# Nanobody mutations at a strand-and-loop site on DNA polymerase III subunit gamma/tau

This site asks a binder to cover nonpolar methionine, alanine and valine side chains while also satisfying nearby glutamates and exposed backbone. It spans strands and loops of DNA polymerase III subunit gamma/tau from a Flavobacteriales bacterium, and the binder is a 120-residue nanobody.

Target sequence: MNQALLLRVWSDYAVARKREGKNSLHATLAAHEPMAAGPSLVSFAIVNDVQEKYLREEKPVLLAHLRRELNDPVLQLEVVKETVVVRPRYTKLDKFTIMAERNPALLKLKSELDLDLS

Starting nanobody: QVQLQESGGGLVQAGGSLRLSCAASGSTFSIYIMGWYRQAPGKEREFVAGISRSGIIKYADSVKGRFTISRDNDTVYLQMNSLKPEDTAVYYCAAGRYPGLKRPERYAYWGQGTQVTVSS

Predicted structure:
């Protein structure tokens, strides 16, 4: 299966749903990149129950579309739920770590000022 | 093919910190997930942390709040704080082409490992 073709077919499907006014379904389909995980297998990650609900309800129509457009009548769609129990990354240390990943000079500044972020 | 090179392991006292790095080279454009596994003597290899290209992050329960995974393109990092003797293990960088952060079979590429030793 060609990854570039998969992305185009998937995107065209998602855009068509937006044109039909199905904005939450479009957002769900656009949240992550579908991956060609085998010759007849597409794998798509989701992160919450809302996305799972939209994909569960849409899956028969989406799968028929993929099978038709990719010319693969046995193609399967795997939905991988990567549920995160979100604990906000907003402690003083987490915020500093995020900023330091974007600006290494903050690590040098922390050591020079002996800042306590724990 | 993808090659993974870990660095940053070593010996540290309990309560200390280490930062592991892993650089991927070769055909890296298709890497979707990167992560860290560890294996202590006599134990099975276990998941530590993983990160997807779209920014989904997962941690093993035993390291949450102490370890932070991050990714810059094809390099993944593991900041390990508040280290404990039970964190002693060989740490392996891993990479895969598909979703499944906690599924070891989704990681097609593995590094040689770097030793982390935490003394009491």

Numbering is sequential along each chain and follows no antibody scheme. All structures and binding effects here are computed rather than measured. Each mutant is made from, and compared with, the best nanobody so far, called the baseline.

## I56Y

In CDR2, I56 rests against target H32, V47 and E82. The predicted verdict on I56Y is a greatly impaired binder. No reliable bound structure emerges. The larger ring may be hard to accommodate in this particular arrangement of the interface.

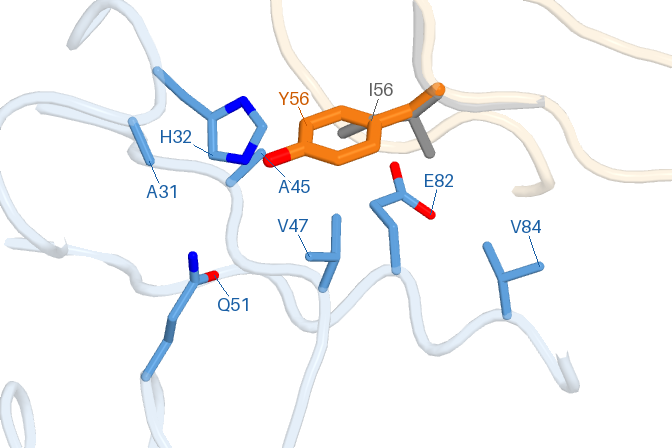
I56Y is overlaid on the baseline pose, with the old side chain gray, the new one orange and target residues, including H32, V47 and E82, blue. Only one of the repeated predictions is pictured each time, with dashes for its possible hydrogen bonds; the text goes by what most predictions agree on, which may be fewer bonds.

## I57K and K58H

In CDR2, I57 grazes target V84, while K58 contacts target E82 and hydrogen-bonds to the T83 backbone. Relative to the baseline, predicted binding deteriorates with I57K and K58H. The mutant's placement is uncertain, and neither mutation can be singled out.

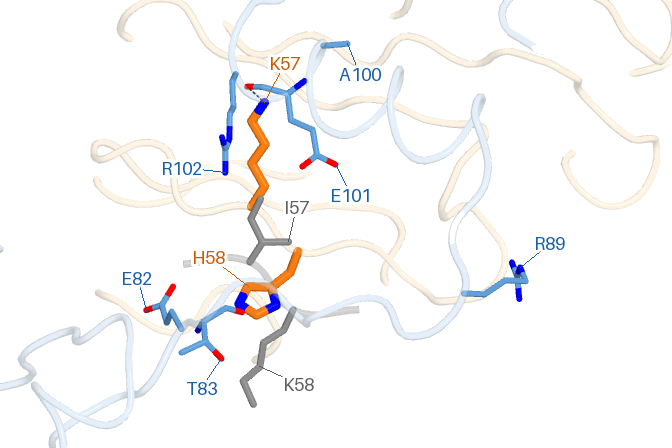
K58H and I57K are shown with target residues including E82 and T83.

## Y98E and R103G

In CDR3, Y98 lies against target A36 and A37, and R103 forms a salt bridge with target E78. The computed consequence of Y98E with R103G is much weaker binding. No dependable complex results. Both mutations make the loop more negative, which plausibly suits this acidic site poorly.

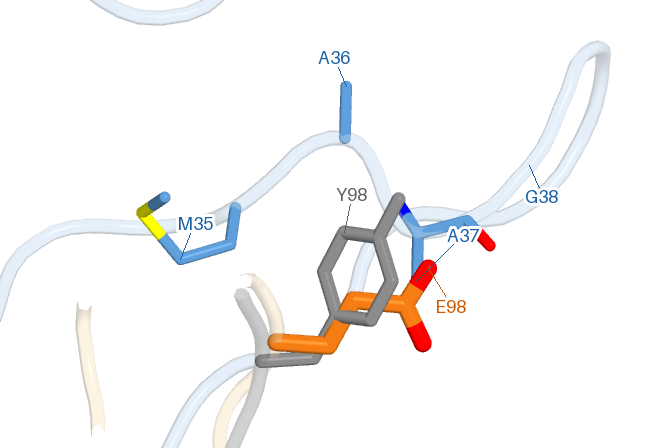
Y98E is overlaid on the baseline pose near target M35, A36 and A37.

## G100F

G100 in CDR3 hydrogen-bonds through its backbone to target E82. Following G100F, the target is predicted to be bound far less well. The binding geometry is unresolved, but a backbone this close to the target probably leaves little room for a ring.

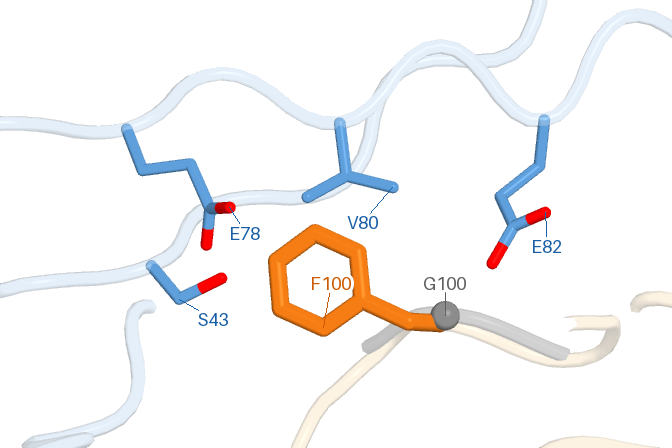
G100F is overlaid on the baseline pose near target S43, E78, V80 and E82.

## K102S

K102 in CDR3 makes no lasting target contact. The K102S mutant is expected to bind more strongly and becomes the baseline. Serine makes no lasting contact either, although binder P99 gains contact with target F44 and binder K58 loses its packing against target E82. The benefit appears indirect, and the contacts do not establish its cause.

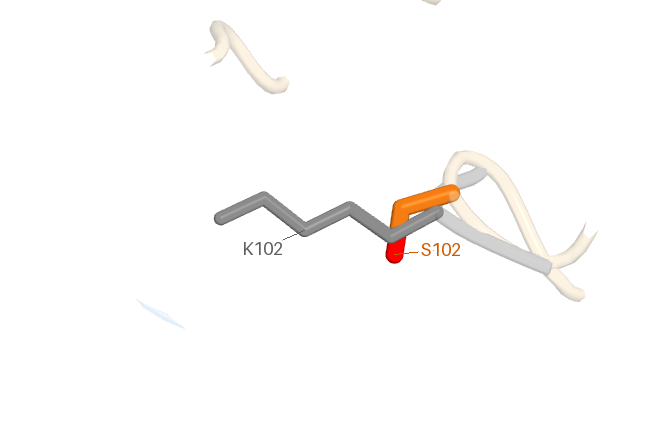
K102S is shown with no target residue close enough to draw.

## S54T and Y98D

S54 in CDR2 touches and hydrogen-bonds to target H32, while binder Y98 contacts target A37. S54T with Y98D yields a severely impaired binder in the prediction. It has no trustworthy pose. An added methyl could crowd the histidine, or a carboxylate could be unwelcome beside alanine, but these effects are not separated.

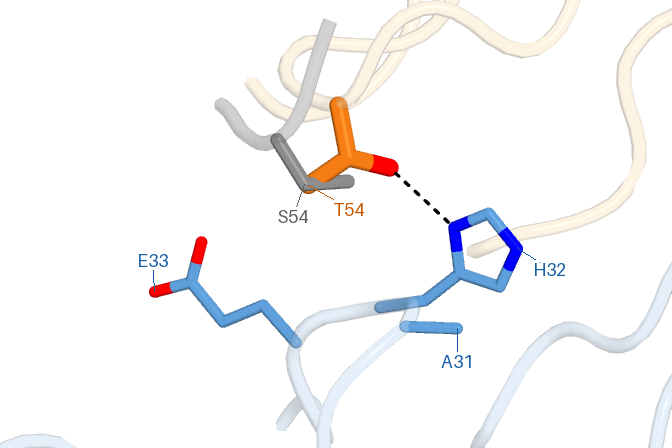
S54T is shown with target A31, H32 and E33.

## I56K

Binder I56 still sits against target H32, V47 and E82. With I56K, modelled binding falls far below the baseline. The mutant cannot be placed with confidence. Although lysine could pair with the glutamate, partly burying its charge beside valine probably costs more than the pairing returns.

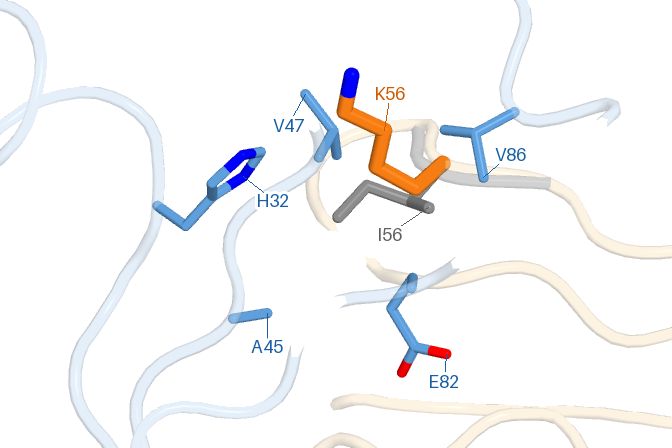
I56K is overlaid on the baseline pose near target H32, V47 and E82.

## R53Y and G100H

R53 in CDR2 forms a salt bridge with target E33, and the binder's G100 backbone bonds to target E82. The predicted result of R53Y with G100H is sharply weakened binding. No clear pose emerges. Loss of the charge pair, crowding at the glycine position, or both could be responsible.

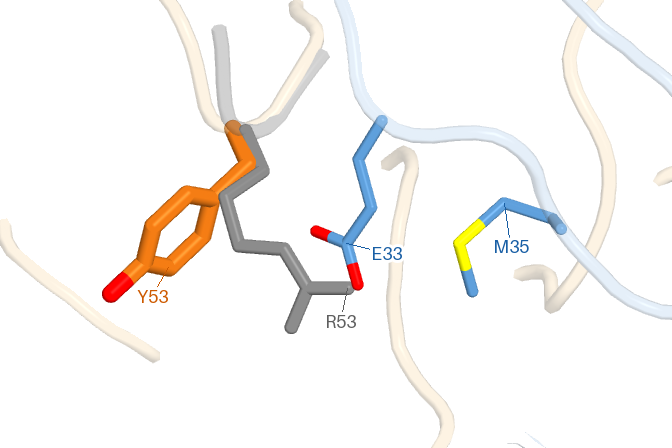
R53Y is overlaid on the baseline pose near target E33 and M35.

## G100W

Binder G100 engages target E82 through backbone alone. After G100W, the nanobody is expected to hold the target much more weakly. The complex is again unresolved. Agreement with G100F suggests that this position needs glycine's small size or backbone freedom, although only ring-bearing replacements are tested.

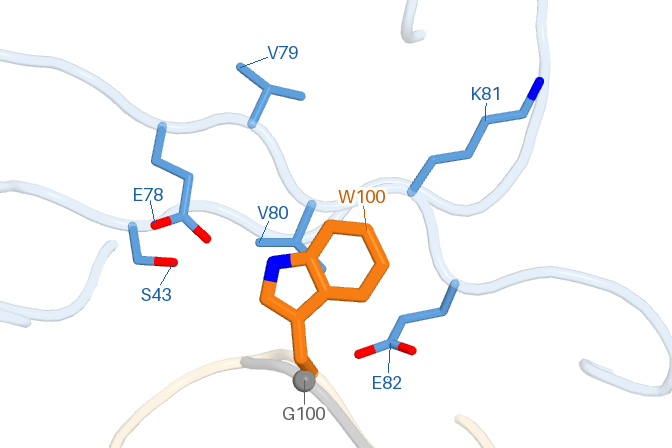
G100W is overlaid on the baseline pose near target S43, E78, V80 and E82.

## F29S and K58L

F29 in CDR1 has no persistent target contact, and binder K58 now only brushes target E82 and T83. The mutant carrying F29S and K58L is predicted to bind better and becomes the baseline, retaining K102S.

The pose shifts, and L58 settles against target E82 and T83 while S29 makes no steady contact. Binder S102 gains a hydrogen bond to the target T83 backbone. Binder K64 loses contact with target V85, and binder R103 loses its salt bridge to target E78. Leucine may suit the nonpolar parts of the target's glutamate and threonine, but its contribution is not isolated from that of F29S.

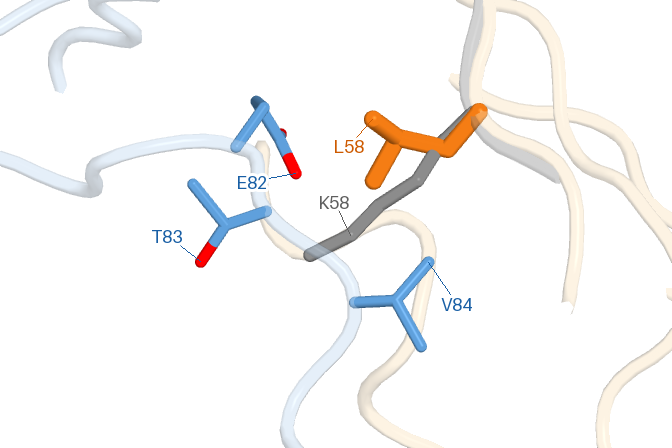
K58L is shown near target E82, T83 and V84, with the previous binder overlaid on the new pose.

## I56Y and Y98T

Binder I56 contacts target H32, V47 and E82, and binder Y98 contacts target A37. The computed verdict on I56Y with Y98T is a roughly equivalent binder, so the baseline stays.

In a shifted pose, Y56 keeps isoleucine's partners and T98 meets target A37 and S43. Binder S54 trades its hydrogen bond to target H32 for one to the E33 backbone, and binder R103 bonds to the target K81 backbone. Target M35 gains contact with binder R53 and loses it with binder P99. Tyrosine can thus fit at position 56, perhaps because of Y98T or the mutations already carried forward.

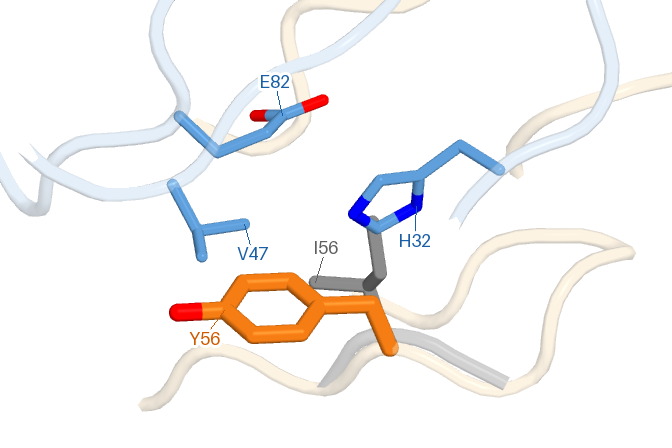
I56Y is shown near target H32, V47 and E82, with the baseline overlaid on the new pose.

## R53H and R103I

Binder R53 pairs with target E33, while binder R103 now only skims target V80. Relative to the baseline, predicted binding declines with R53H and R103I. H53 scarcely reaches the glutamate, and I103 has no stable contact. The likeliest cause is that the shorter, mostly neutral histidine cannot keep the salt bridge, though R103I may contribute.

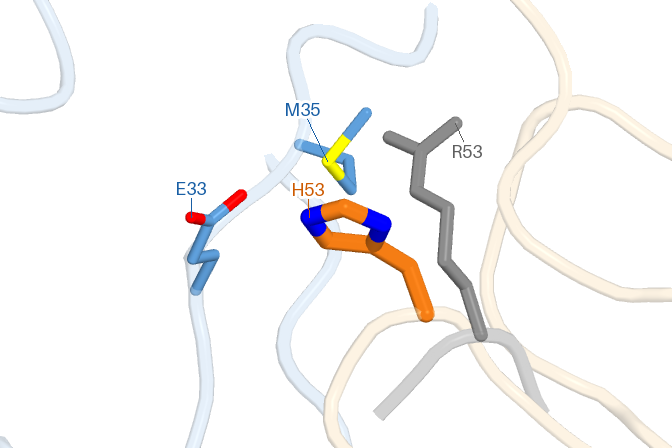
R53H is shown with target E33 and M35.

## Y59R and L101W

Y59 in CDR2 lightly touches target V84, and L101 in CDR3 both leans on target E82 and bonds to it through the backbone. The modelled consequence of Y59R with L101W is greatly weakened binding. No credible pose is found. Tryptophan's bulk may displace the bonding backbone, but Y59R cannot be excluded.

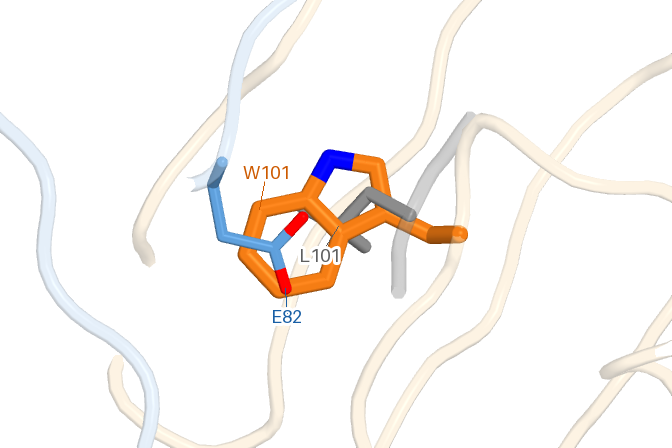
L101W is overlaid on the baseline pose beside target E82.

## Y32H and R97Y

The binder's Y32, in CDR1, lies against target M35, which R97 in CDR3 only grazes. Following Y32H and R97Y, the target is predicted to be bound less well. Both new residues keep those contacts, but binder R53 loses its salt bridge to target E33. Binder S54 and P99 also lose packing against target H32 and F44, respectively. The harm therefore seems to pass through neighbouring contacts.

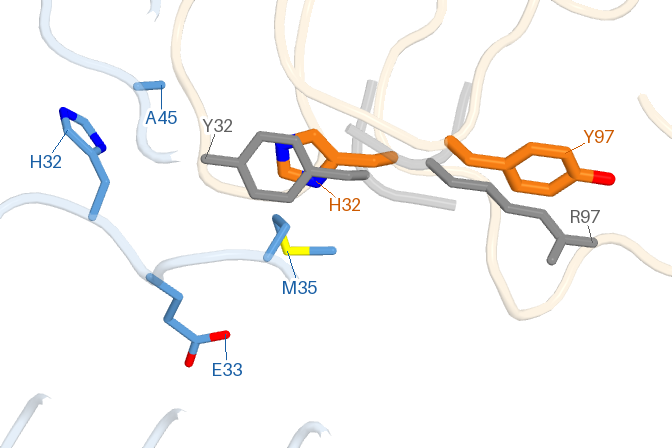
Y32H and R97Y are shown with target H32, E33, M35 and A45.

## L101K

Binder L101 offers target E82 both packing and a backbone hydrogen bond. The L101K mutant is expected to bind far more weakly than the baseline. Its bound position is uncertain. A positive charge beside glutamate apparently does not replace the fit of a branched, nonpolar side chain.

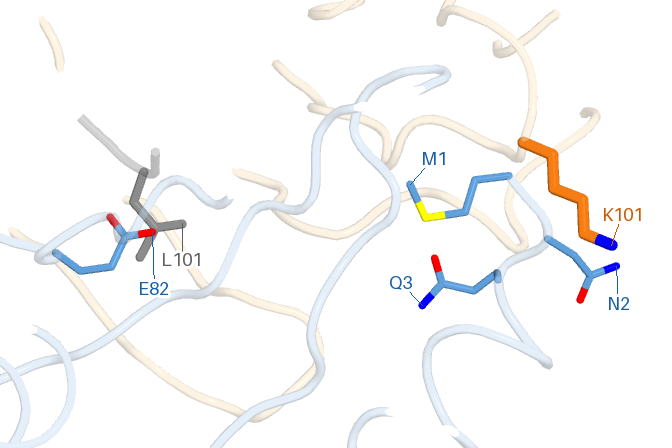
L101K is overlaid on the baseline pose with target M1, N2, Q3 and E82.

## R106M

R106 in CDR3 forms a salt bridge with target E78. The predicted verdict on R106M is an impaired binder. Methionine makes no sustained contact, and binder P99 loses its contact with target F44. The charge pair probably helps hold CDR3 against the strands.

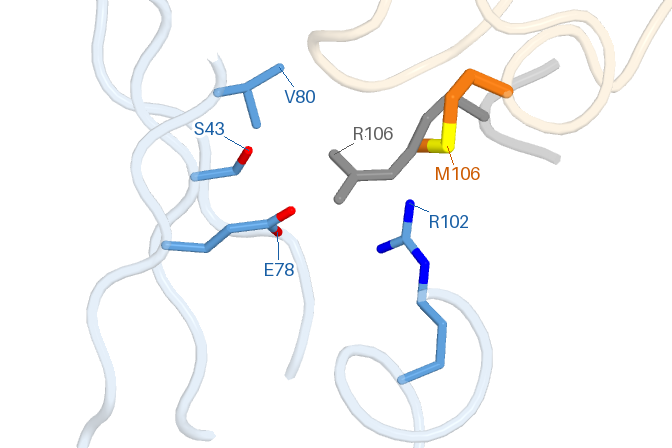
R106M is shown with target residues including S43, E78 and V80.

## The resulting design and the target's preferences

The best design carries F29S, K58L and K102S. It is predicted to bind far better than the starting nanobody, with moderate confidence in the modelled interface.

Final sequence: QVQLQESGGGLVQAGGSLRLSCAASGSTSSIYIMGWYRQAPGKEREFVAGISRSGIILYADSVKGRFTISRDNDTVYLQMNSLKPEDTAVYYCAAGRYPGLSRPERYAYWGQGTQVTVSS

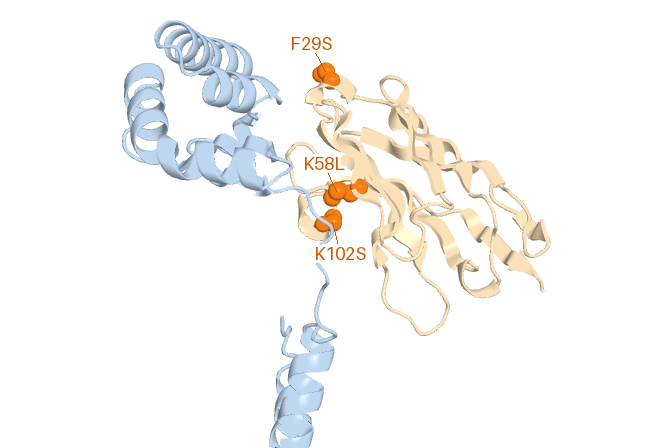
The whole final complex shows the target in pale blue, the binder in pale orange and the side chains that differ from the start as orange spheres.

The predictions favor a CDR3 that lies close against the target. Binder P99 covers target M35, S43, F44, A45 and V80, while glycine at binder position 100 and leucine at 101 present their backbones to target E82. Serine is preferred to lysine at binder position 102. Nonpolar packing continues with binder I56 and L58 around target E82, Y32 on target M35 and Y98 on target A37.

Around this core, the models favor arginines at binder positions 53 and 106, paired with target E33 and E78. Binder S54 hydrogen-bonds to target H32, and framework E44 pairs with target R87, a contact no mutation tests.

The predictions argue against rings at binder position 100, lysine at 56 or 101 and removal of the charge at 106. Less certainly, because the evidence comes from paired mutations, they also disfavor acids at 98 and tryptophan at 101. Tyrosine at 56 depends on its surroundings, which leaves isoleucine the safer choice.